Researcher: The target is a bacterial type II toxin-antitoxin system VapC family toxin: MSGKILLDTNAVIYALNGGLILPSADYSISIITEIELFSYSKLTDFERDNIKKLLSHFKILNISEEIKDMPIEIRKNYGIKLPDSIICATALVNDSILISNDKQLSKIDGLSVLSLENFLNE

The starting nanobody, numbered sequentially, is: EVQLVESGGGLVQAGGSLRLFCAASGFTLSSYLTAWLRQAPGKRREWVALITKNDVTAYADSVKDRFTISRDNAKNTVSLQMNSLKPEDTAIYFCARYDPGNEVLWGQGTQVTVSS

Here is the predicted structure of the unmutated complex.
């Protein structure tokens, strides 16, 4: 699938644990998702290597100057925690479809959210 | 009532073009993520193209550069321009509206048949 697809942290975890084959697409993640994945205190060296292999296929998007105020507004207007607000802002700035099972994120103005189930056409 | 109605399907020769339309009634299409999917005989339903509330588009690799999804807000329609058609594009084409709660509103579908 051509088009920018941004996965939230839980969607990446699902791909790692479930062994599901993601459709061919231009995948990206926020740097927040990378930090969250590697910050897991119980990671073995094997699991760490598997994360690195998966992420080598994704574009990792930094927190850009364009999104300085956007996470602040998202948190204030929708009551969303900081990591998720940065992920949502990253999707907005990069014109990406956010893959997330969190229904609350669909309420954010301008953000297009698709559940993992619907993205996989299940 | 809330519904989607597809039209514009038909028989076309390989290399030809066809334009599908999806008309919405009872709601405003521009408030939702809308997609075209297709199902060939004996195959699983697959993504073709989608358009977001903000006009972000995505396409299946098999149709990229040949198909174009667009939305006409004044007519409350989404269309699919299909160029350079191949026999493997033969399928029933469905329009779908995606809701936040995993709910999907489906049209009845329109048949596209591409002869060699």
């Amino acid at each position: 699938m051509s088009g920018k697809i941004l996965l939230d942290t839980n969607a990446v975890i699902y791909a790692l644990n479930g062994g599901l084959i993601l459709p061919s697409a231009d995948y990206s993640i926020s740097i927040i998702t990378e930090i969250e994945l590697f910050s897991y205190s119980k990671l073995t060296d094997f699991e760490r290597d598997n994360i690195k292999k998966l992420l080598s296929h994704f574009k990792i998007l930094n927190i850009s100057e364009e999104i300085k105020d956007m996470p602040i507004e998202i948190r204030k207007n929708y009551g969303i925690k900081l990591p998720d607000s940065i992920i949502c802002a990253t999707a907005l700035v990069n014109d990406s479809i956010l893959i997330s099972n969190d229904k609350q994120l669909s309420k954010i103005d301008g953000l297009s959210v698709l559940s993992l189930e619907n993205f996989l056409n299940e | 009532e809330v519904q989607l109605v597809e039209s514009g399907g038909g028989l076309v020769q390989a290399g030809g073009s066809l334009r599908l339309f999806c008309a919405a009634s009872g709601f405003t299409l521009s408030s939702y993520l809308t997609a075209w999917l297709r199902q060939a005989p004996g195959k699983r339903r697959e993504w073709v193209a989608l358009i977001t509330k903000n006009d972000v588009t995505a396409y299946a690799d098999s149709v990229k550069d040949r198909f174009t999804i667009s939305r006409d807000n004044a007519k409350n329609t989404v269309s699919l321009q299909m160029n350079s058609l191949k026999p493997e594009d033969t399928a029933i084409y469905f329009c779908a509206r995606y809701d936040p709660g995993n709910e999907v509103l489906w049209g009845q579908g329109t048949q596209v048949t591409v002869s060699s």

Modeller: None of these binders has been made or tested, so all structures and binding effects are predictions.

Researcher: What do Y59I, Y98T and V104I do together?

Modeller: The binder's Tyr59, in CDR2, hydrogen-bonds through its backbone to target Ser2. In CDR3, Tyr98 packs against target Leu114 and Asn118, and Val104 grazes Asn118. The variant is predicted to destabilize the complex severely, leaving no reliable pose. Losing the ring at 98 may contribute, but the three effects can't be separated.

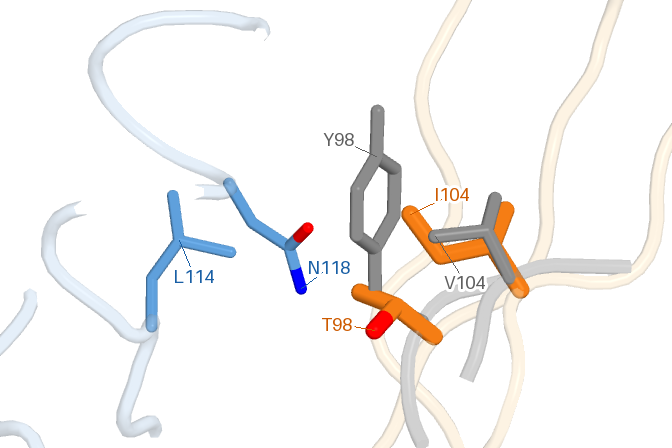
Y98T and V104I near Leu114 and Asn118, with old side chains gray, new ones orange and target residues blue. Here and below, any dashes link polar atoms that lie close in one sampled model; the text goes by what most predictions agree on, which may be fewer bonds.

Researcher: What about D55N in CDR2?

Modeller: Asp55 has no lasting contact with the target, and the predicted stability is essentially unchanged. Asparagine makes none either, so the charge here probably matters little. The starting sequence remains the working design.

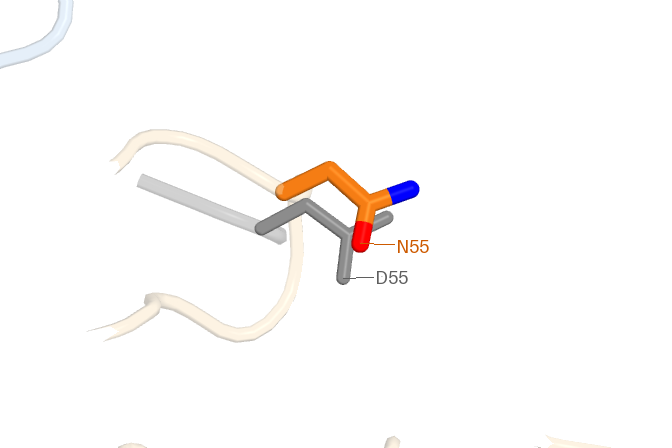
D55N, with no target residue close enough to draw.

Researcher: And T52I, T57L and Y59W, all in CDR2?

Modeller: Thr52 rests on target Ile97 and Ser112, Thr57 brushes Gly3, and Tyr59 has its backbone bonds to Ser2. This combination is expected to hurt badly. No dependable pose emerges, perhaps because enlarging all three residues crowds the loop against the target.

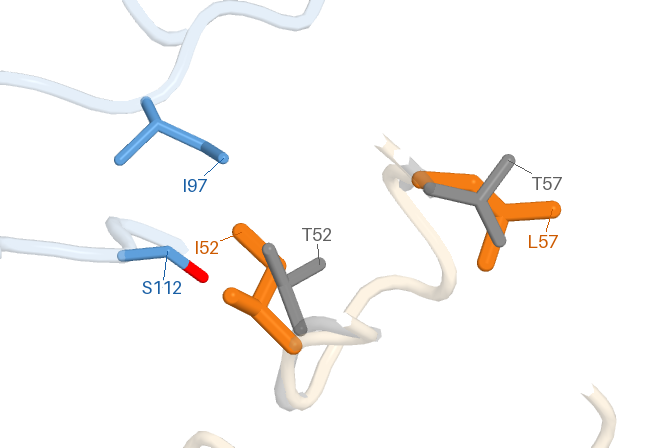
T52I and T57L near target Ile97 and Ser112.

Researcher: How does A58G fare?

Modeller: Ala58, in CDR2, packs against target Met1. Removing its methyl group is predicted to destabilize the complex greatly, and the binder's placement becomes uncertain. Glycine probably costs a nonpolar contact while making the backbone more flexible.

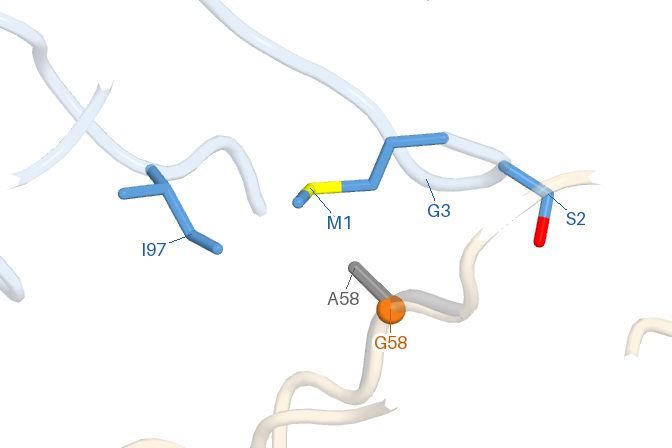
A58G beside target Met1, Ser2, Gly3 and Ile97.

Researcher: What happens with T52S?

Modeller: Thr52 lies against target Ile97 and Ser112. Serine is predicted to stabilize the complex substantially, and this becomes the working design. It keeps only the Ile97 contact, and the pose shifts. Framework Trp47 gives up packing on target Met1 and Leu114 and a hydrogen bond to the Phe119 backbone, settling against Ile5 and Pro23. Binder Arg44 gains a salt bridge with target Glu122. Dropping threonine's methyl may let the whole face seat better.

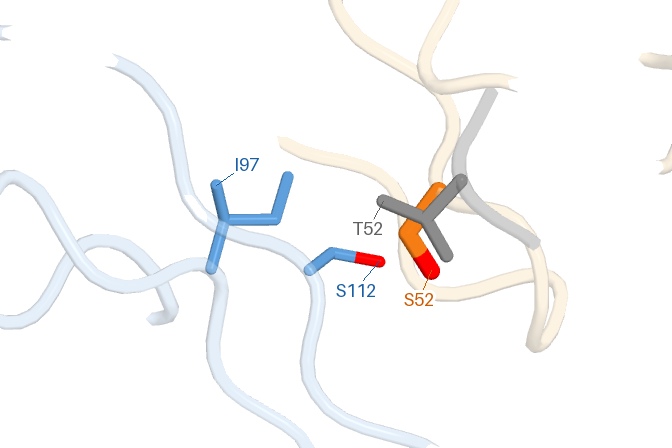
T52S beside target Ile97 and Ser112.

Researcher: With Ser52 in place, what of V56A, N102P and V104I?

Modeller: Val56, in CDR2, packs on target Lys4 and Asp95. In CDR3, the Asn102 backbone hydrogen-bonds to target Asn118, which Val104 just reaches. Expect these to hurt considerably: the variant has no well-defined pose. Alanine offers less packing surface and proline lacks a backbone NH, though neither can be singled out.

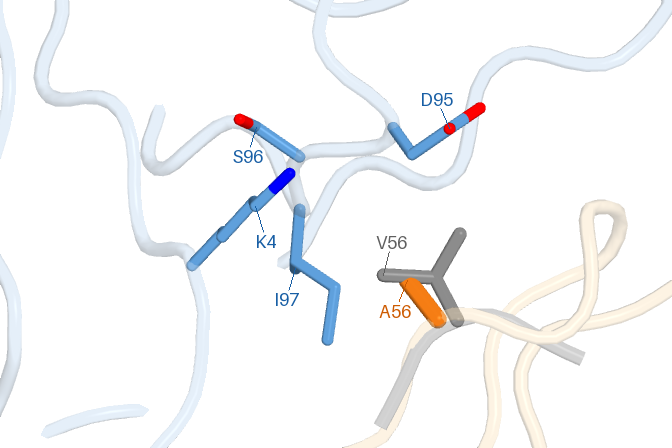
V56A near target Lys4, Asp95, Ser96 and Ile97.

Researcher: What does Y98H do?

Modeller: Tyr98 still covers target Leu114 and Asn118. Histidine is predicted to destabilize the complex sharply, with no trustworthy pose. Its smaller, more polar ring is probably a poorer partner for the leucine.

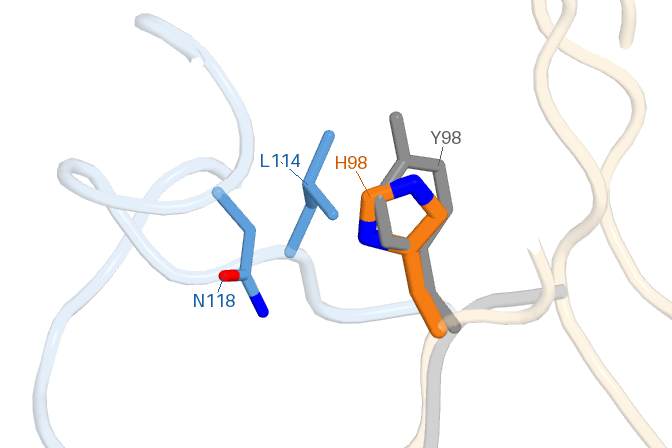
Y98H beside target Leu114 and Asn118.

Researcher: And V56P, T57R and Y98L together?

Modeller: Val56 contacts target Lys4 and Asp95, Thr57 skims Lys4, and Tyr98 lies on Leu114 and Asn118. The set is expected to hurt a great deal, and the binder finds no clear position. Proline could distort CDR2, arginine could repel Lys4, and leucine lacks tyrosine's flat face. Any might be responsible.

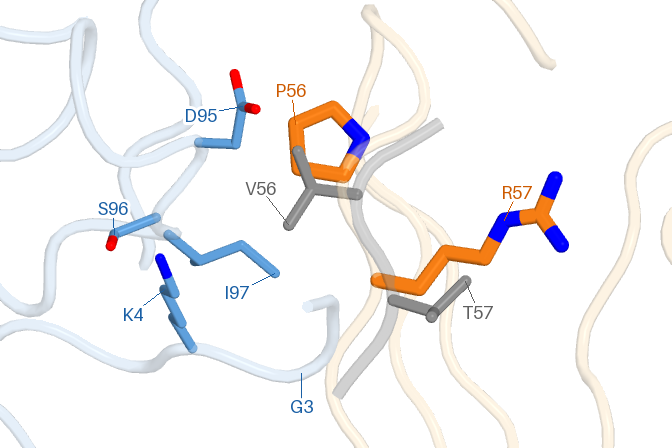
V56P and T57R near target Gly3, Lys4, Asp95, Ser96 and Ile97.

Researcher: How about G101D in CDR3?

Modeller: Gly101 only brushes target Lys103. The mutation is expected to help, and it joins the working design. Aspartate makes no persistent contact, so a salt bridge doesn't explain the gain. Elsewhere, binder Leu33, Leu50 and Pro100 gain packing on target Leu114, Phe119 and Ser106, respectively, while the Arg44 salt bridge and the Asn102 backbone bond disappear. Replacing a flexible glycine may reshape the loop and improve the fit indirectly.

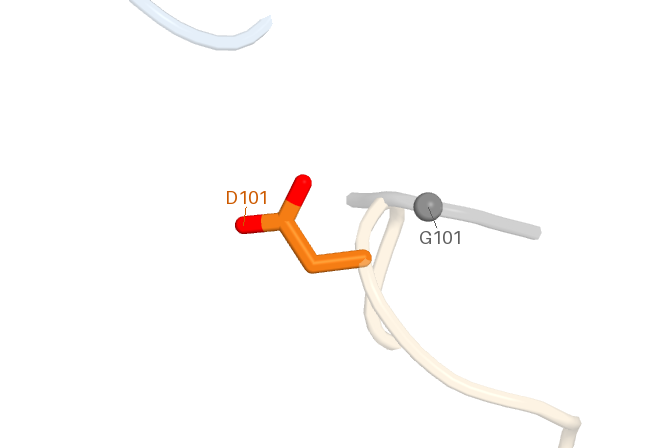
G101D, with no target residue close enough to draw.

Researcher: What follows from L33E, L50I and Y98P?

Modeller: Leu33 in CDR1 and Leu50 in CDR2 both pack on target Ile97 and Leu114, with Leu50 also reaching Phe119. Tyr98 meets Leu114 and Asn118. A large destabilization of the complex is predicted. The binder adopts a different pose, with Glu33 against target Ile31 and Asn62, Ile50 against Ile63, and Pro98 against Ile31 and Ile35. Adding a charge and removing a ring together probably spoil the match to the original hydrophobic patch.

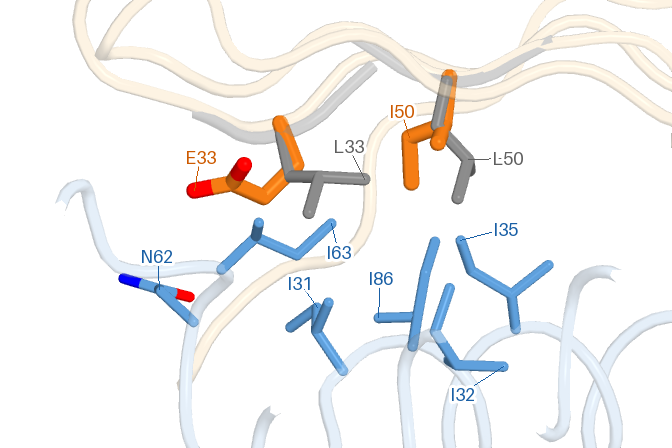
L50I and L33E near target Ile31, Ile32, Ile35, Asn62, Ile63 and Ile86.

Researcher: What about L50Y?

Modeller: Leu50 sits among target Ile97, Leu114 and Phe119. Tyrosine is expected to hurt severely, and no convincing pose remains. This nonpolar space may have too little room for a rigid ring and its hydroxyl.

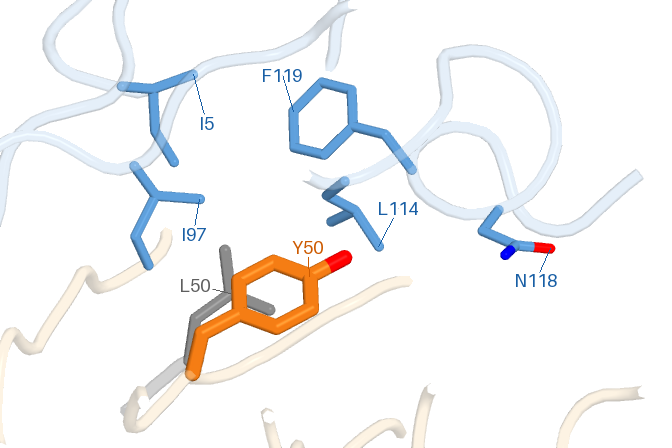
L50Y among target Ile5, Ile97, Leu114, Asn118 and Phe119.

Researcher: And P100I in CDR3?

Modeller: Pro100 rests against target Ser106. This mutation is predicted to destabilize the complex markedly. Isoleucine still packs on Ser106, so the contacts don't explain the loss. A branched hydrophobic side chain may suit this polar spot or the loop's shape poorly.

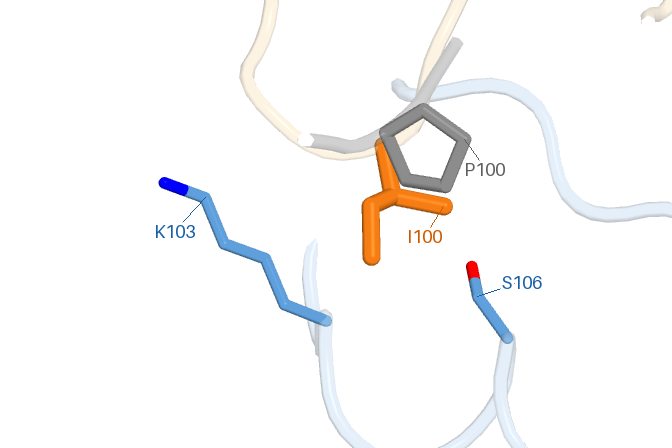
P100I near target Lys103 and Ser106.

Researcher: What do V56I, P100K and N102Q do?

Modeller: Val56 packs on target Lys4, Asp95 and Ile97, Pro100 touches Ser106, and Asn102 by now has no stable contact. Together they are predicted to stabilize the complex, so all three enter the working design. Ile56 extends the packing to target Ser96, and the Lys100 backbone hydrogen-bonds to Ser106. Gln102 packs against target Leu114 and Ser115, hydrogen-bonds to Ser115, Asn118 and the backbones of Val113 and Ser115, and also bonds to Asn118 through its own backbone. Glutamine's extra reach plausibly allows this network, but the credit belongs to the combination.

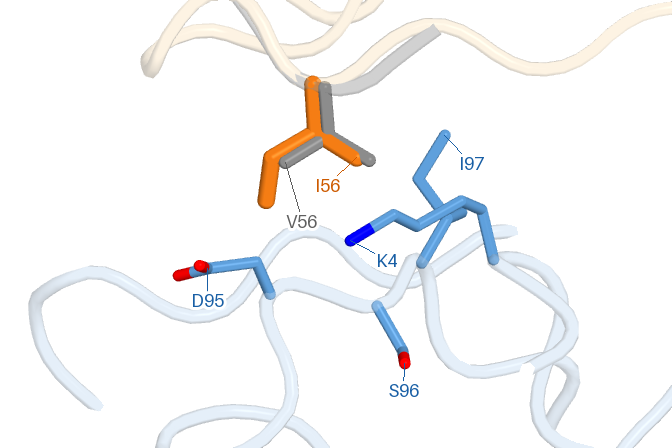
V56I against target Lys4, Asp95, Ser96 and Ile97.

Researcher: How does Y59I fare on its own?

Modeller: Tyr59 now makes only glancing contact with target Ala25. Isoleucine is expected to hurt, and it has no consistent target contact. So slight a lost contact explains little, though the tyrosine may help support CDR2.

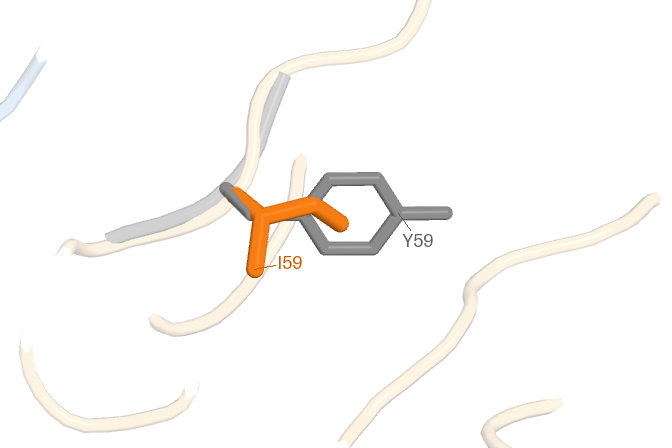
Y59I, with no target residue close enough to draw.

Researcher: What about N54H in CDR2?

Modeller: Asn54 hydrogen-bonds to the backbone of target Gly110. The complex is predicted to be strongly destabilized. Histidine merely packs on Gly110, and the pose shifts. Binder Lys100 loses its bond to target Ser106, and Gln102 loses its Val113 bond and Leu114 packing. The asparagine's bond probably helps align the binder, CDR3 included.

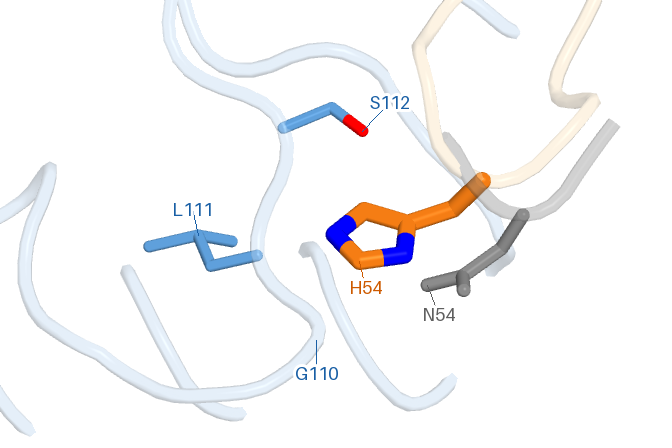
N54H near target Gly110, Leu111 and Ser112.

Researcher: And L33A?

Modeller: Leu33 spans target Ile97 and Leu114. Shortening it is expected to hurt substantially. Alanine no longer keeps in touch with the target, probably leaving a gap over the hydrophobic patch.

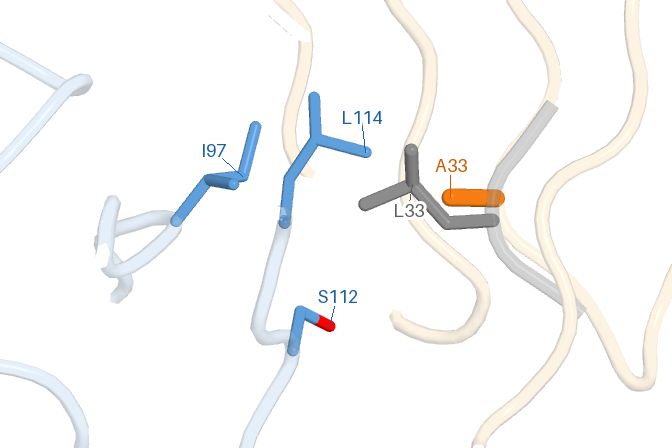
L33A near target Ile97, Ser112 and Leu114.

Researcher: Which design comes out best overall?

Modeller: The one carrying T52S, V56I, P100K, G101D and N102Q, which is predicted to form a much more stable complex than the start, with a confidently modelled interface: EVQLVESGGGLVQAGGSLRLFCAASGFTLSSYLTAWLRQAPGKRREWVALISKNDITAYADSVKDRFTISRDNAKNTVSLQMNSLKPEDTAIYFCARYDKDQEVLWGQGTQVTVSS

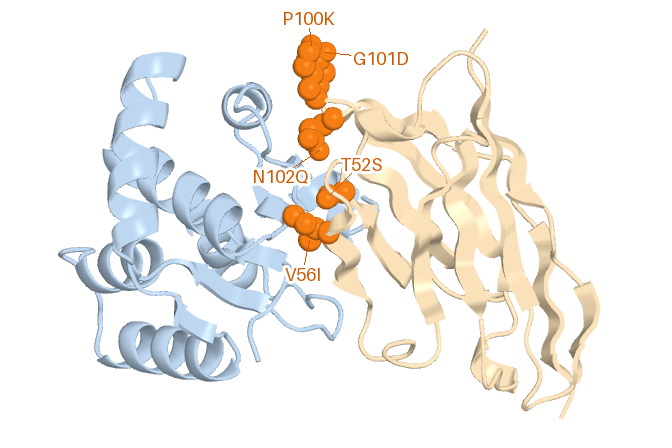
The final complex, with the target pale blue, the binder pale orange and side chains that differ from the start as orange spheres.

Researcher: What does this target want from a binder?

Modeller: The predictions favor close nonpolar packing over target Ile5, Ile97, Leu114 and Phe119. On the binder, that means leucines at 33 and 50, tyrosine at 98, Trp47, and Ala58, which ends up against Ile5. Serine is preferred to threonine at 52, and Ile56 fits against target Lys4 and Asp95 through Ile97.

Around that core, they favor polar contacts. Binder Asn54 bonds to target Gly110, the backbones of Lys100 and Asp101 reach Ser106 and Lys103 in the final model, and Gln102 bonds to Val113, Ser115 and Asn118. The support for Ile56, Lys100 and Gln102 is joint. In the framework, Asp61 hydrogen-bonds to target Ser24 and Ala25, though it sits near the like-charged Asp26, which forms a salt bridge with binder Lys64.

The predictions argue against shrinking Leu33 or Ala58, and against tyrosine at 50, histidine at 54 or 98, and isoleucine at 59 or 100.